The surface covered by this nanobody, on a NIPSNAP domain-containing protein from Stappiaceae, comprised a helical face and an adjoining β-strand near the target's C-terminus. All structures and effects described here were computed from a structural model and, however plausible, have not been confirmed by measurement.

Target sequence: MITCYIKYEIEPAKLNEFEEYARMWIPLVEKFGGTHHGYYLPHESPSDLAVCLFSFPSLADYEAYRAKSMEDADCQKAFRFAEETACIRRYDRHFLRPVT

Starting nanobody sequence: QVQLQESGGGLVQAGGSLRLSCAVSGSVYSIDRQGWYRQAPGKQREFVASIYTAGIISYRDSVKGRFTISRDNAKNTVYLQMNSLKPEDTAVYYCNADIDFLNGPGGENLYWGQGTQVTVSS

The predicted pose of the binder on its target:
Amino acid sequence: MITCYIKYEIEPAKLNEFEEYARMWIPLVEKFGGTHHGYYLPHESPSDLAVCLFSFPSLADYEAYRAKSMEDADCQKAFRFAEETACIRRYDRHFLRPVT
Amino acid sequence: QVQLQESGGGLVQAGGSLRLSCAVSGSVYSIDRQGWYRQAPGKQREFVASIYTAGIISYRDSVKGRFTISRDNAKNTVYLQMNSLKPEDTAVYYCNADIDFLNGPGGENLYWGQGTQVTVSS
Repeated sequence: MITCYIKYEIEPAKLNEFEEYARMWIPLVEKFGGTHHGYYLPHESPSDLAVCLFSFPSLADYEAYRAKSMEDADCQKAFRFAEETACIRRYDRHFLRPVT
Repeated sequence: QVQLQESGGGLVQAGGSLRLSCAVSGSVYSIDRQGWYRQAPGKQREFVASIYTAGIISYRDSVKGRFTISRDNAKNTVYLQMNSLKPEDTAVYYCNADIDFLNGPGGENLYWGQGTQVTVSS
């Protein structure tokens, strides 16, 4: 089991657009065999911070998901939505081992 | 460190052409996507064009048919050929890149260049 943690720096004026982007991705990760643990938006926090977590059985399963997502019509729609809205300034991705 | 450097900007007459280049340097594992954005004074940064590793290309509607994005994989360099330029294309043009699995000292996966000025005179 591997968990992907993504920390986003979002455009604060486009928080609503980022929330829509997040709603697109929750079912898409699960479509390709992942488990989504949610997106988390600012409430009492810097206004540009968002995070998400999701897991796959292995890093190889994550890589297979990424390759399939590039050809998937729903994933392409989400990629284009992020491009057109420019809601994401930066992001970084970490692969973590869960403690069981 | 991953760095992006734009080049090819300048002053051009309306109807003219420019070719922008963006080279990615530094240690990268893979590049998922490279793209171009622009920002005119007093306006928000806007999407222009993108190219994905799988070969999918997208354009902003207002540049479609006039601008062409391409990539040289051997050089990790993306190009933007801009033809039939109009005064409304005047902006600072930025390239960016989505880097997969690269967690450098800053942990960033989305990198931006410094920008190159394009000025189209009437």

Residues are numbered sequentially along each chain, without an antibody numbering scheme. Initially, the binder's Arg33, Phe47, Ser50 and Tyr52 surrounded the target's helical Glu83, while its CDR3 loop ran along the target strand from Arg89 to Arg93. Each mutant was compared with the parent sequence, meaning the best design up to that point.

The mutant p.Asp98Ser+p.Phe101Trp greatly underperformed in silico, yielding no reliable binding pose. In CDR3, Asp98 had hydrogen-bonded to and rested against target Tyr91, while Phe101 only grazed target Phe95. Serine may have been too short or tryptophan too bulky, but the effects could not be separated.

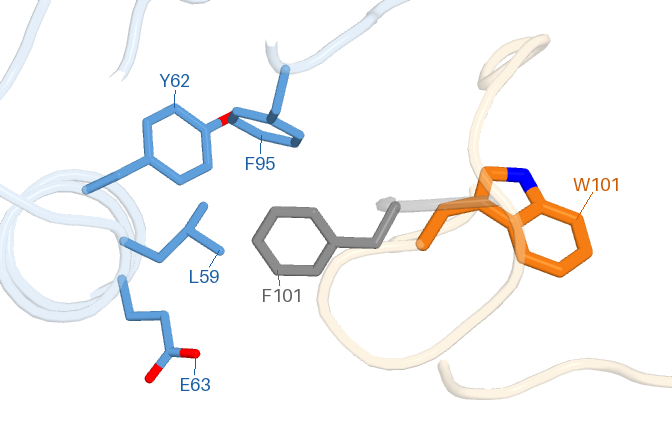
The p.Phe101Trp site near target Leu59, Tyr62, Glu63 and Phe95, with the old side chain gray, the new one orange and target residues blue. Throughout, dashed lines are the polar contacts of just the one model drawn; the description keeps to bonds found in a majority of the models.

With p.Gly107Asp+p.Leu110Pro, affinity was expected to fall sharply, and the model could not place the binder confidently. Gly107 had skimmed the target strand, and Leu110 had lain against target Arg90 and Tyr91. Proline lacks a backbone NH and suits strand pairing poorly, while aspartate brought charge near target Asp92; either could have been responsible.

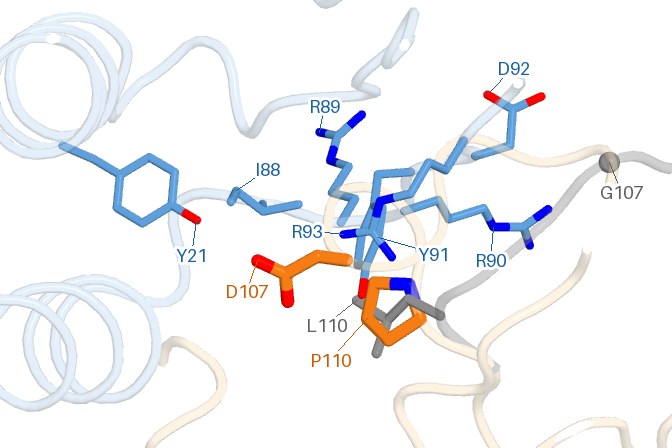
The p.Gly107Asp+p.Leu110Pro mutant overlaid on the parent pose, with target Tyr21 and Ile88 through Arg93.

The CDR1 mutation p.Arg33Ile underperformed by a wide margin in silico and left no dependable pose. Arg33 had lain against target Glu83 and formed a salt bridge with it. Isoleucine has neither the reach nor the charge for this, suggesting that the ion pair helped anchor the binder.

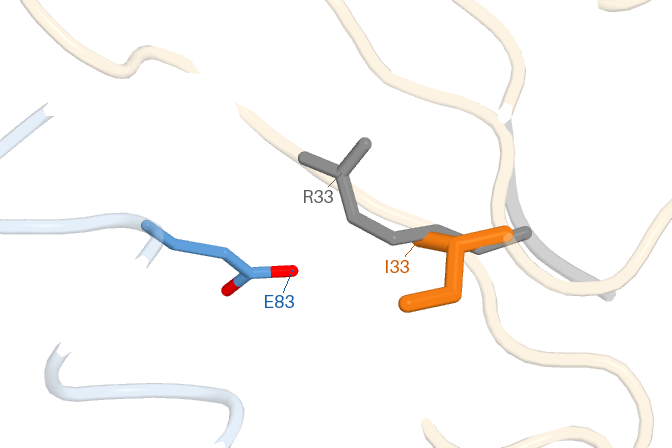
The p.Arg33Ile mutant overlaid on the parent pose, beside target Glu83.

A large loss of affinity was predicted for p.Arg33Tyr+p.Asp98Arg+p.Phe101Tyr, whose placement was uncertain. Tyrosine could not reproduce the salt bridge from Arg33 to target Glu83, and a long, positive arginine replaced the aspartate that had bonded to target Tyr91.

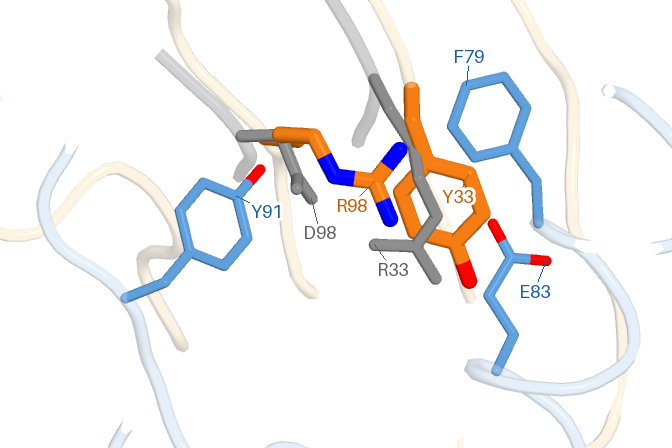
The p.Asp98Arg and p.Arg33Tyr sites with target Phe79, Glu83 and Tyr91.

Alone, p.Phe101Tyr performed on a par with the parent sequence in silico and was not retained. Where phenylalanine had hardly reached target Phe95, tyrosine nestled against target Tyr62, Glu63, Arg93 and Phe95 and hydrogen-bonded to Glu63. However, binder Asp100 now lay near Glu63, and repulsion may have cancelled the gain. The preceding mutant's loss therefore probably arose from its other mutations.

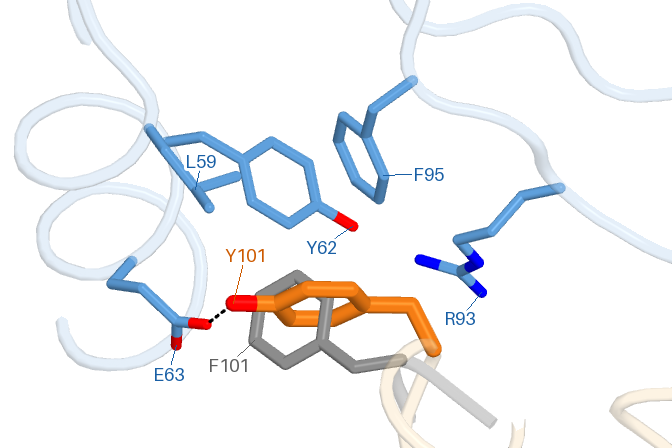
The p.Phe101Tyr site among target Leu59, Tyr62, Glu63, Arg93 and Phe95.

The mutation p.Asn109Ala was expected to enhance affinity, and this mutant became the parent sequence. Alanine kept the backbone pairing with target Tyr91, gave up asparagine's hydrogen bond to the target Arg93 backbone, and packed against Tyr91 and Arg93 instead of Tyr91 and Asp92. Binder Asp98 and Glu108 lost some packing, but Gly107 gained a backbone hydrogen bond with Arg93. The smaller residue perhaps let CDR3 settle along the strand.

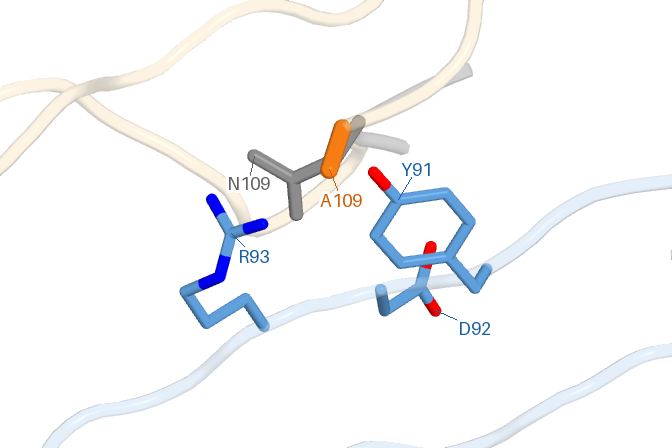
The p.Asn109Ala site beside target Tyr91, Asp92 and Arg93.

Next, p.Leu110Ile severely underperformed in silico, with no credible pose. Leucine had packed against target Arg90 and Tyr91. Isoleucine is the same size and similarly hydrophobic but branches next to the backbone, so shape probably mattered here.

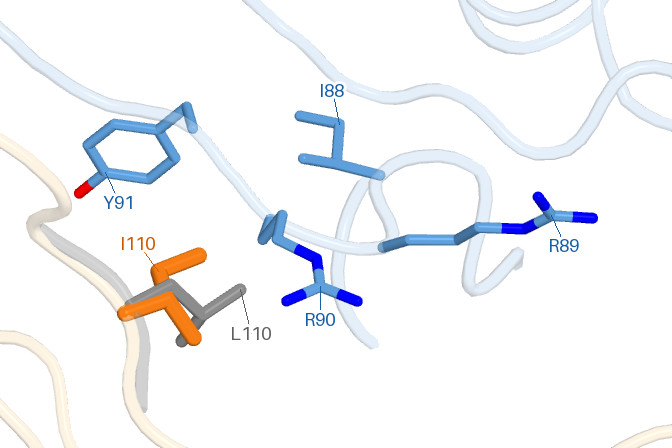
The p.Leu110Ile site with target Ile88, Arg89, Arg90 and Tyr91.

The combination p.Ile56Gln+p.Asp98Val+p.Ile99Tyr was expected to reduce affinity greatly and gave no settled pose. In CDR2, Ile56 had rested on target Gln76; in CDR3, Asp98 had bonded to target Tyr91, and the Ile99 backbone to target Arg93. Valine cannot accept the bond aspartate made, although the other mutations may have contributed.

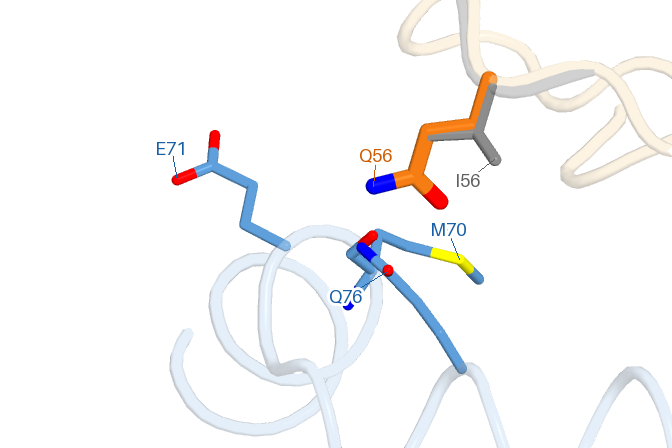
The p.Ile56Gln site, overlaid on the parent pose, with target Met70, Glu71 and Gln76.

For p.Gly107Glu+p.Glu108Tyr+p.Ala109Phe+p.Leu110Trp, the result in silico was heavy underperformance and an unresolved pose. This stretch had paired with the target backbone at Tyr91 and Arg93, and Glu108 had formed a salt bridge with target Arg90. The mutations removed that ion pair and added considerable bulk, plausibly crowding the strand.

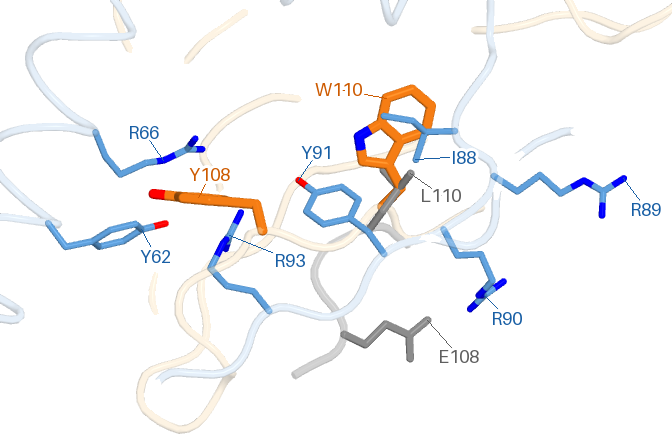
The p.Leu110Trp and p.Glu108Tyr sites, overlaid on the parent pose, with target Tyr62, Arg66, Ile88 through Tyr91, and Arg93.

Predicted affinity dropped steeply with p.Ser50Asp+p.Tyr52Ala+p.Leu110Gln, and no trustworthy complex emerged. Ser50 and Tyr52 had both hydrogen-bonded to target Glu83, with the tyrosine ring also covering target Met70 and Phe79. Aspartate would be likely to repel Glu83, alanine removed the ring, and glutamine made position 110 polar.

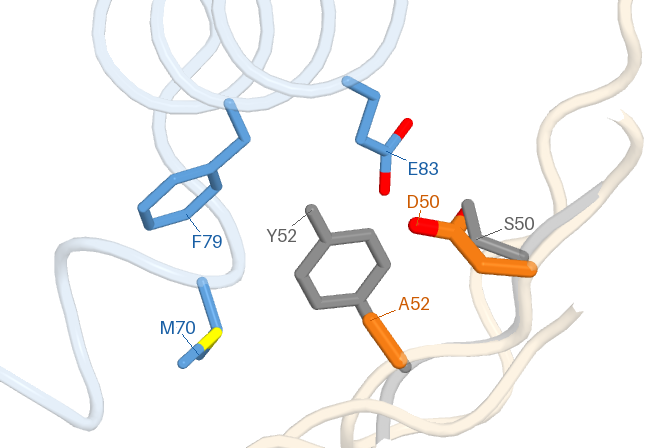
The p.Tyr52Ala and p.Ser50Asp sites, overlaid on the parent pose, with target Met70, Phe79 and Glu83.

The mutant p.Ser58Asn+p.Asp100Arg+p.Gly107Ser outperformed the parent sequence in silico and replaced it. Asn58 hydrogen-bonded to target Glu83, which serine had scarcely reached. Arg100 formed a salt bridge with target Glu63, whereas aspartate had only brushed target Arg93. Ser107 lost glycine's backbone bond to Arg93, and binder Ala109 lost its pairing with target Tyr91. Meanwhile, binder Glu108 switched from target Arg90 to Arg66 and bonded to Tyr91, against which binder Asp98 packed again. Better complementarity to the target's glutamates may have outweighed the losses.

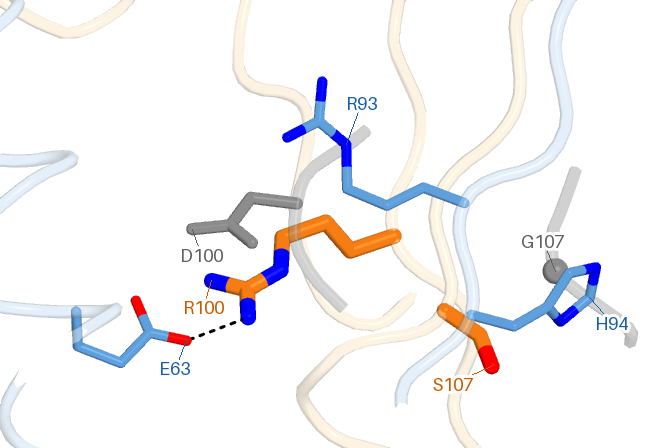
The p.Gly107Ser and p.Asp100Arg sites with target Glu63, Arg93 and His94.

Affinity was expected to rise with p.Gly104Arg+p.Gly106Leu, which was carried forward. Both CDR3 glycines had made little or no contact. Arg104 now hydrogen-bonded to target His94, and Leu106 packed against target Leu59, Glu63 and Phe95. Binder Ser107 gained a bond to the target Arg93 backbone, while Glu108 lost its bond to target Tyr91. Covering a hydrophobic patch and reducing loop flexibility may both have helped.

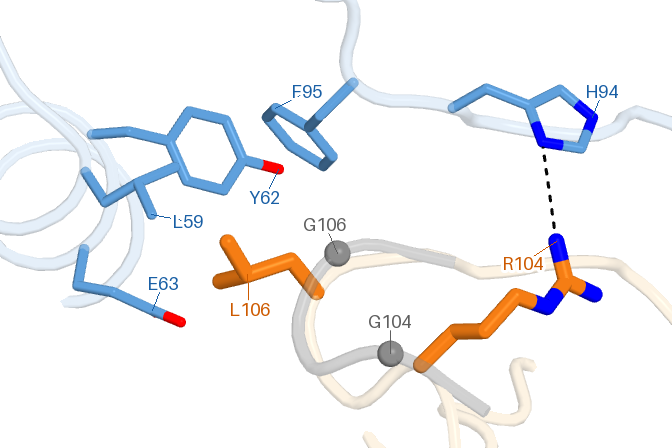
The p.Gly106Leu and p.Gly104Arg sites with target Leu59, Tyr62, Glu63, His94 and Phe95.

In silico, p.Tyr59Glu+p.Asp98Val greatly underperformed. The backbone hydrogen bond from binder position 59 to target Arg80 disappeared, and Val98 touched target Tyr91 without bonding to it. Binder Arg33 and Ile56 lost packing against the target helix. New contacts, from binder Phe47 to target Glu84 and binder Glu108 to Tyr91, apparently did not compensate.

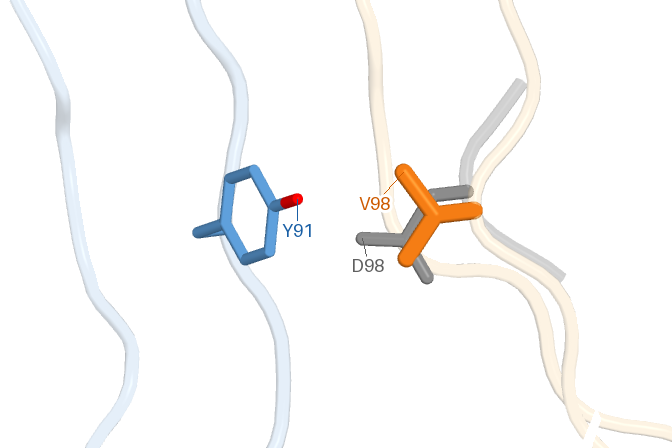
The p.Asp98Val site beside target Tyr91.

The mutant p.Asp32Asn+p.Gln34Met+p.Ala54Asn+p.Phe101Leu was expected to enhance affinity and became the parent sequence. In CDR2, Ala54 had simply rested on target Met70, whereas Asn54 hydrogen-bonded to its backbone and to target Glu71. Asn32 gave up the salt bridge to target Arg66, and positions 34 and 101 had no lasting contact before or after. Binder Arg104 gained a salt bridge with target Asp92, while Leu106 and Glu108 shed some packing. The new polar bonds offered a possible explanation, though no mutation was isolated.

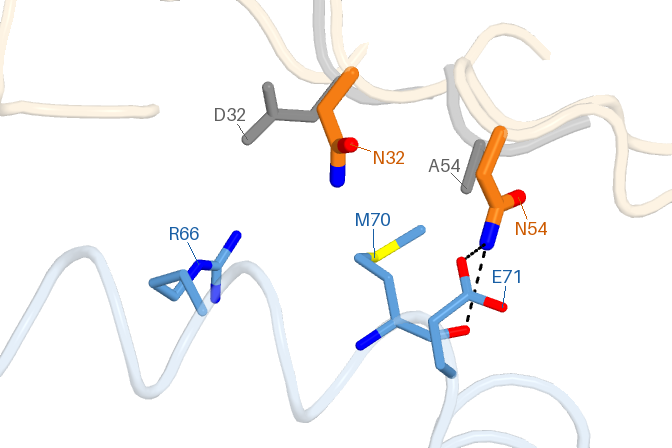
The p.Ala54Asn and p.Asp32Asn sites with target Arg66, Met70 and Glu71.

With p.Arg33Asn+p.Arg104Val, affinity was expected to decline. Asn33 hardly reached target Glu83, and Val104 made no stable contact where arginine had paired with target Asp92. The loss of these salt bridges was the likely cause.

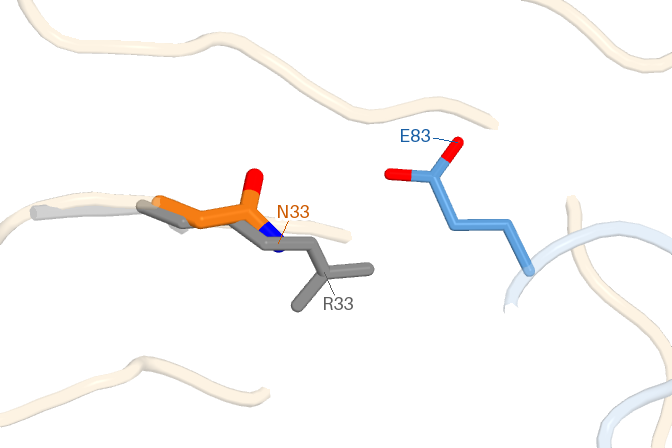
The p.Arg33Asn site beside target Glu83.

The mutant p.Arg104Leu+p.Ser107Asn+p.Leu110Phe underperformed in silico. Leu104 lost the salt bridge to target Asp92, and Asn107 lost serine's bond to the target Arg93 backbone. Phe110 retained leucine's packing and backbone pairing with target Tyr91, and also reached target Ile88 and Arg89. The broader packing seemingly failed to offset the polar losses.

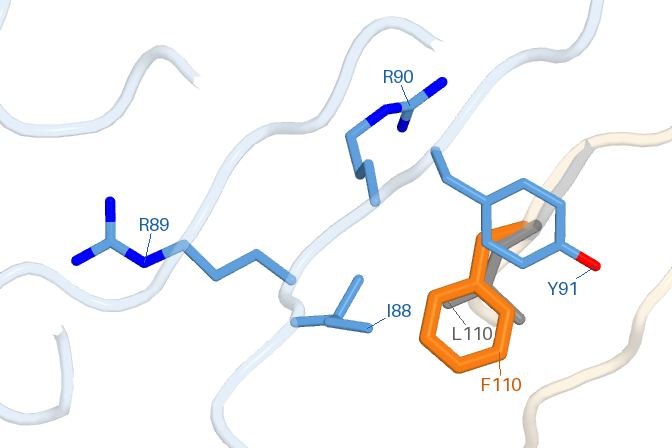
The p.Leu110Phe site with target Ile88, Arg89, Arg90 and Tyr91.

The best design overall carried p.Asp32Asn+p.Gln34Met+p.Ala54Asn+p.Ser58Asn+p.Asp100Arg+p.Phe101Leu+p.Gly104Arg+p.Gly106Leu+p.Gly107Ser+p.Asn109Ala. It far outperformed the starting nanobody in silico, with a confidently predicted interface.

Final nanobody sequence: QVQLQESGGGLVQAGGSLRLSCAVSGSVYSINRMGWYRQAPGKQREFVASIYTNGIINYRDSVKGRFTISRDNAKNTVYLQMNSLKPEDTAVYYCNADIRLLNRPLSEALYWGQGTQVTVSS

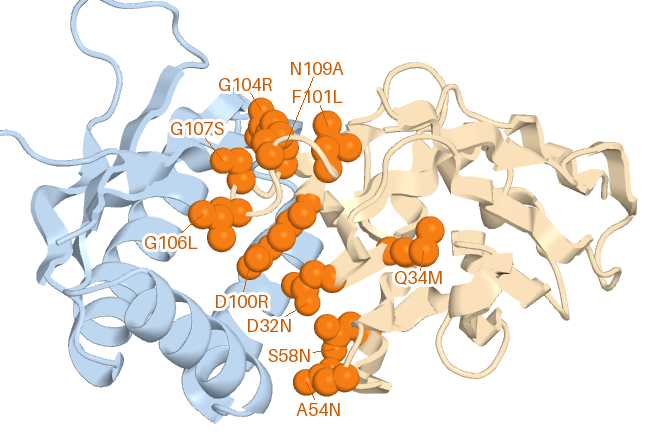
The final complex, with the target pale blue, the binder pale orange and side chains differing from the start as orange spheres.

On the target's helical face, the predictions favored surrounding Glu83 with a positive charge at binder position 33 and hydrogen-bond donors at 50, 52 and 58. Binder Tyr52 also covered target Met70 and Phe79, and Asn54 reached target Glu71. In CDR3, they favored arginines at 100 and 104 facing target Glu63 and Asp92, Glu108 pairing with target Arg66 and Arg93, and a hydrophobic Leu106 on target Leu59 and Phe95. Along the target strand, they favored Asp98 bonding to Tyr91, small residues at 107 and 109, and leucine at 110. Since most mutations were combined, the firmest evidence concerned Arg33, Ala109 and Leu110. The predictions argued against removing Arg33, Asp98 or Arg104, putting acidic side chains next to the target's glutamates, and placing proline, isoleucine or a run of bulky residues where CDR3 met the strand.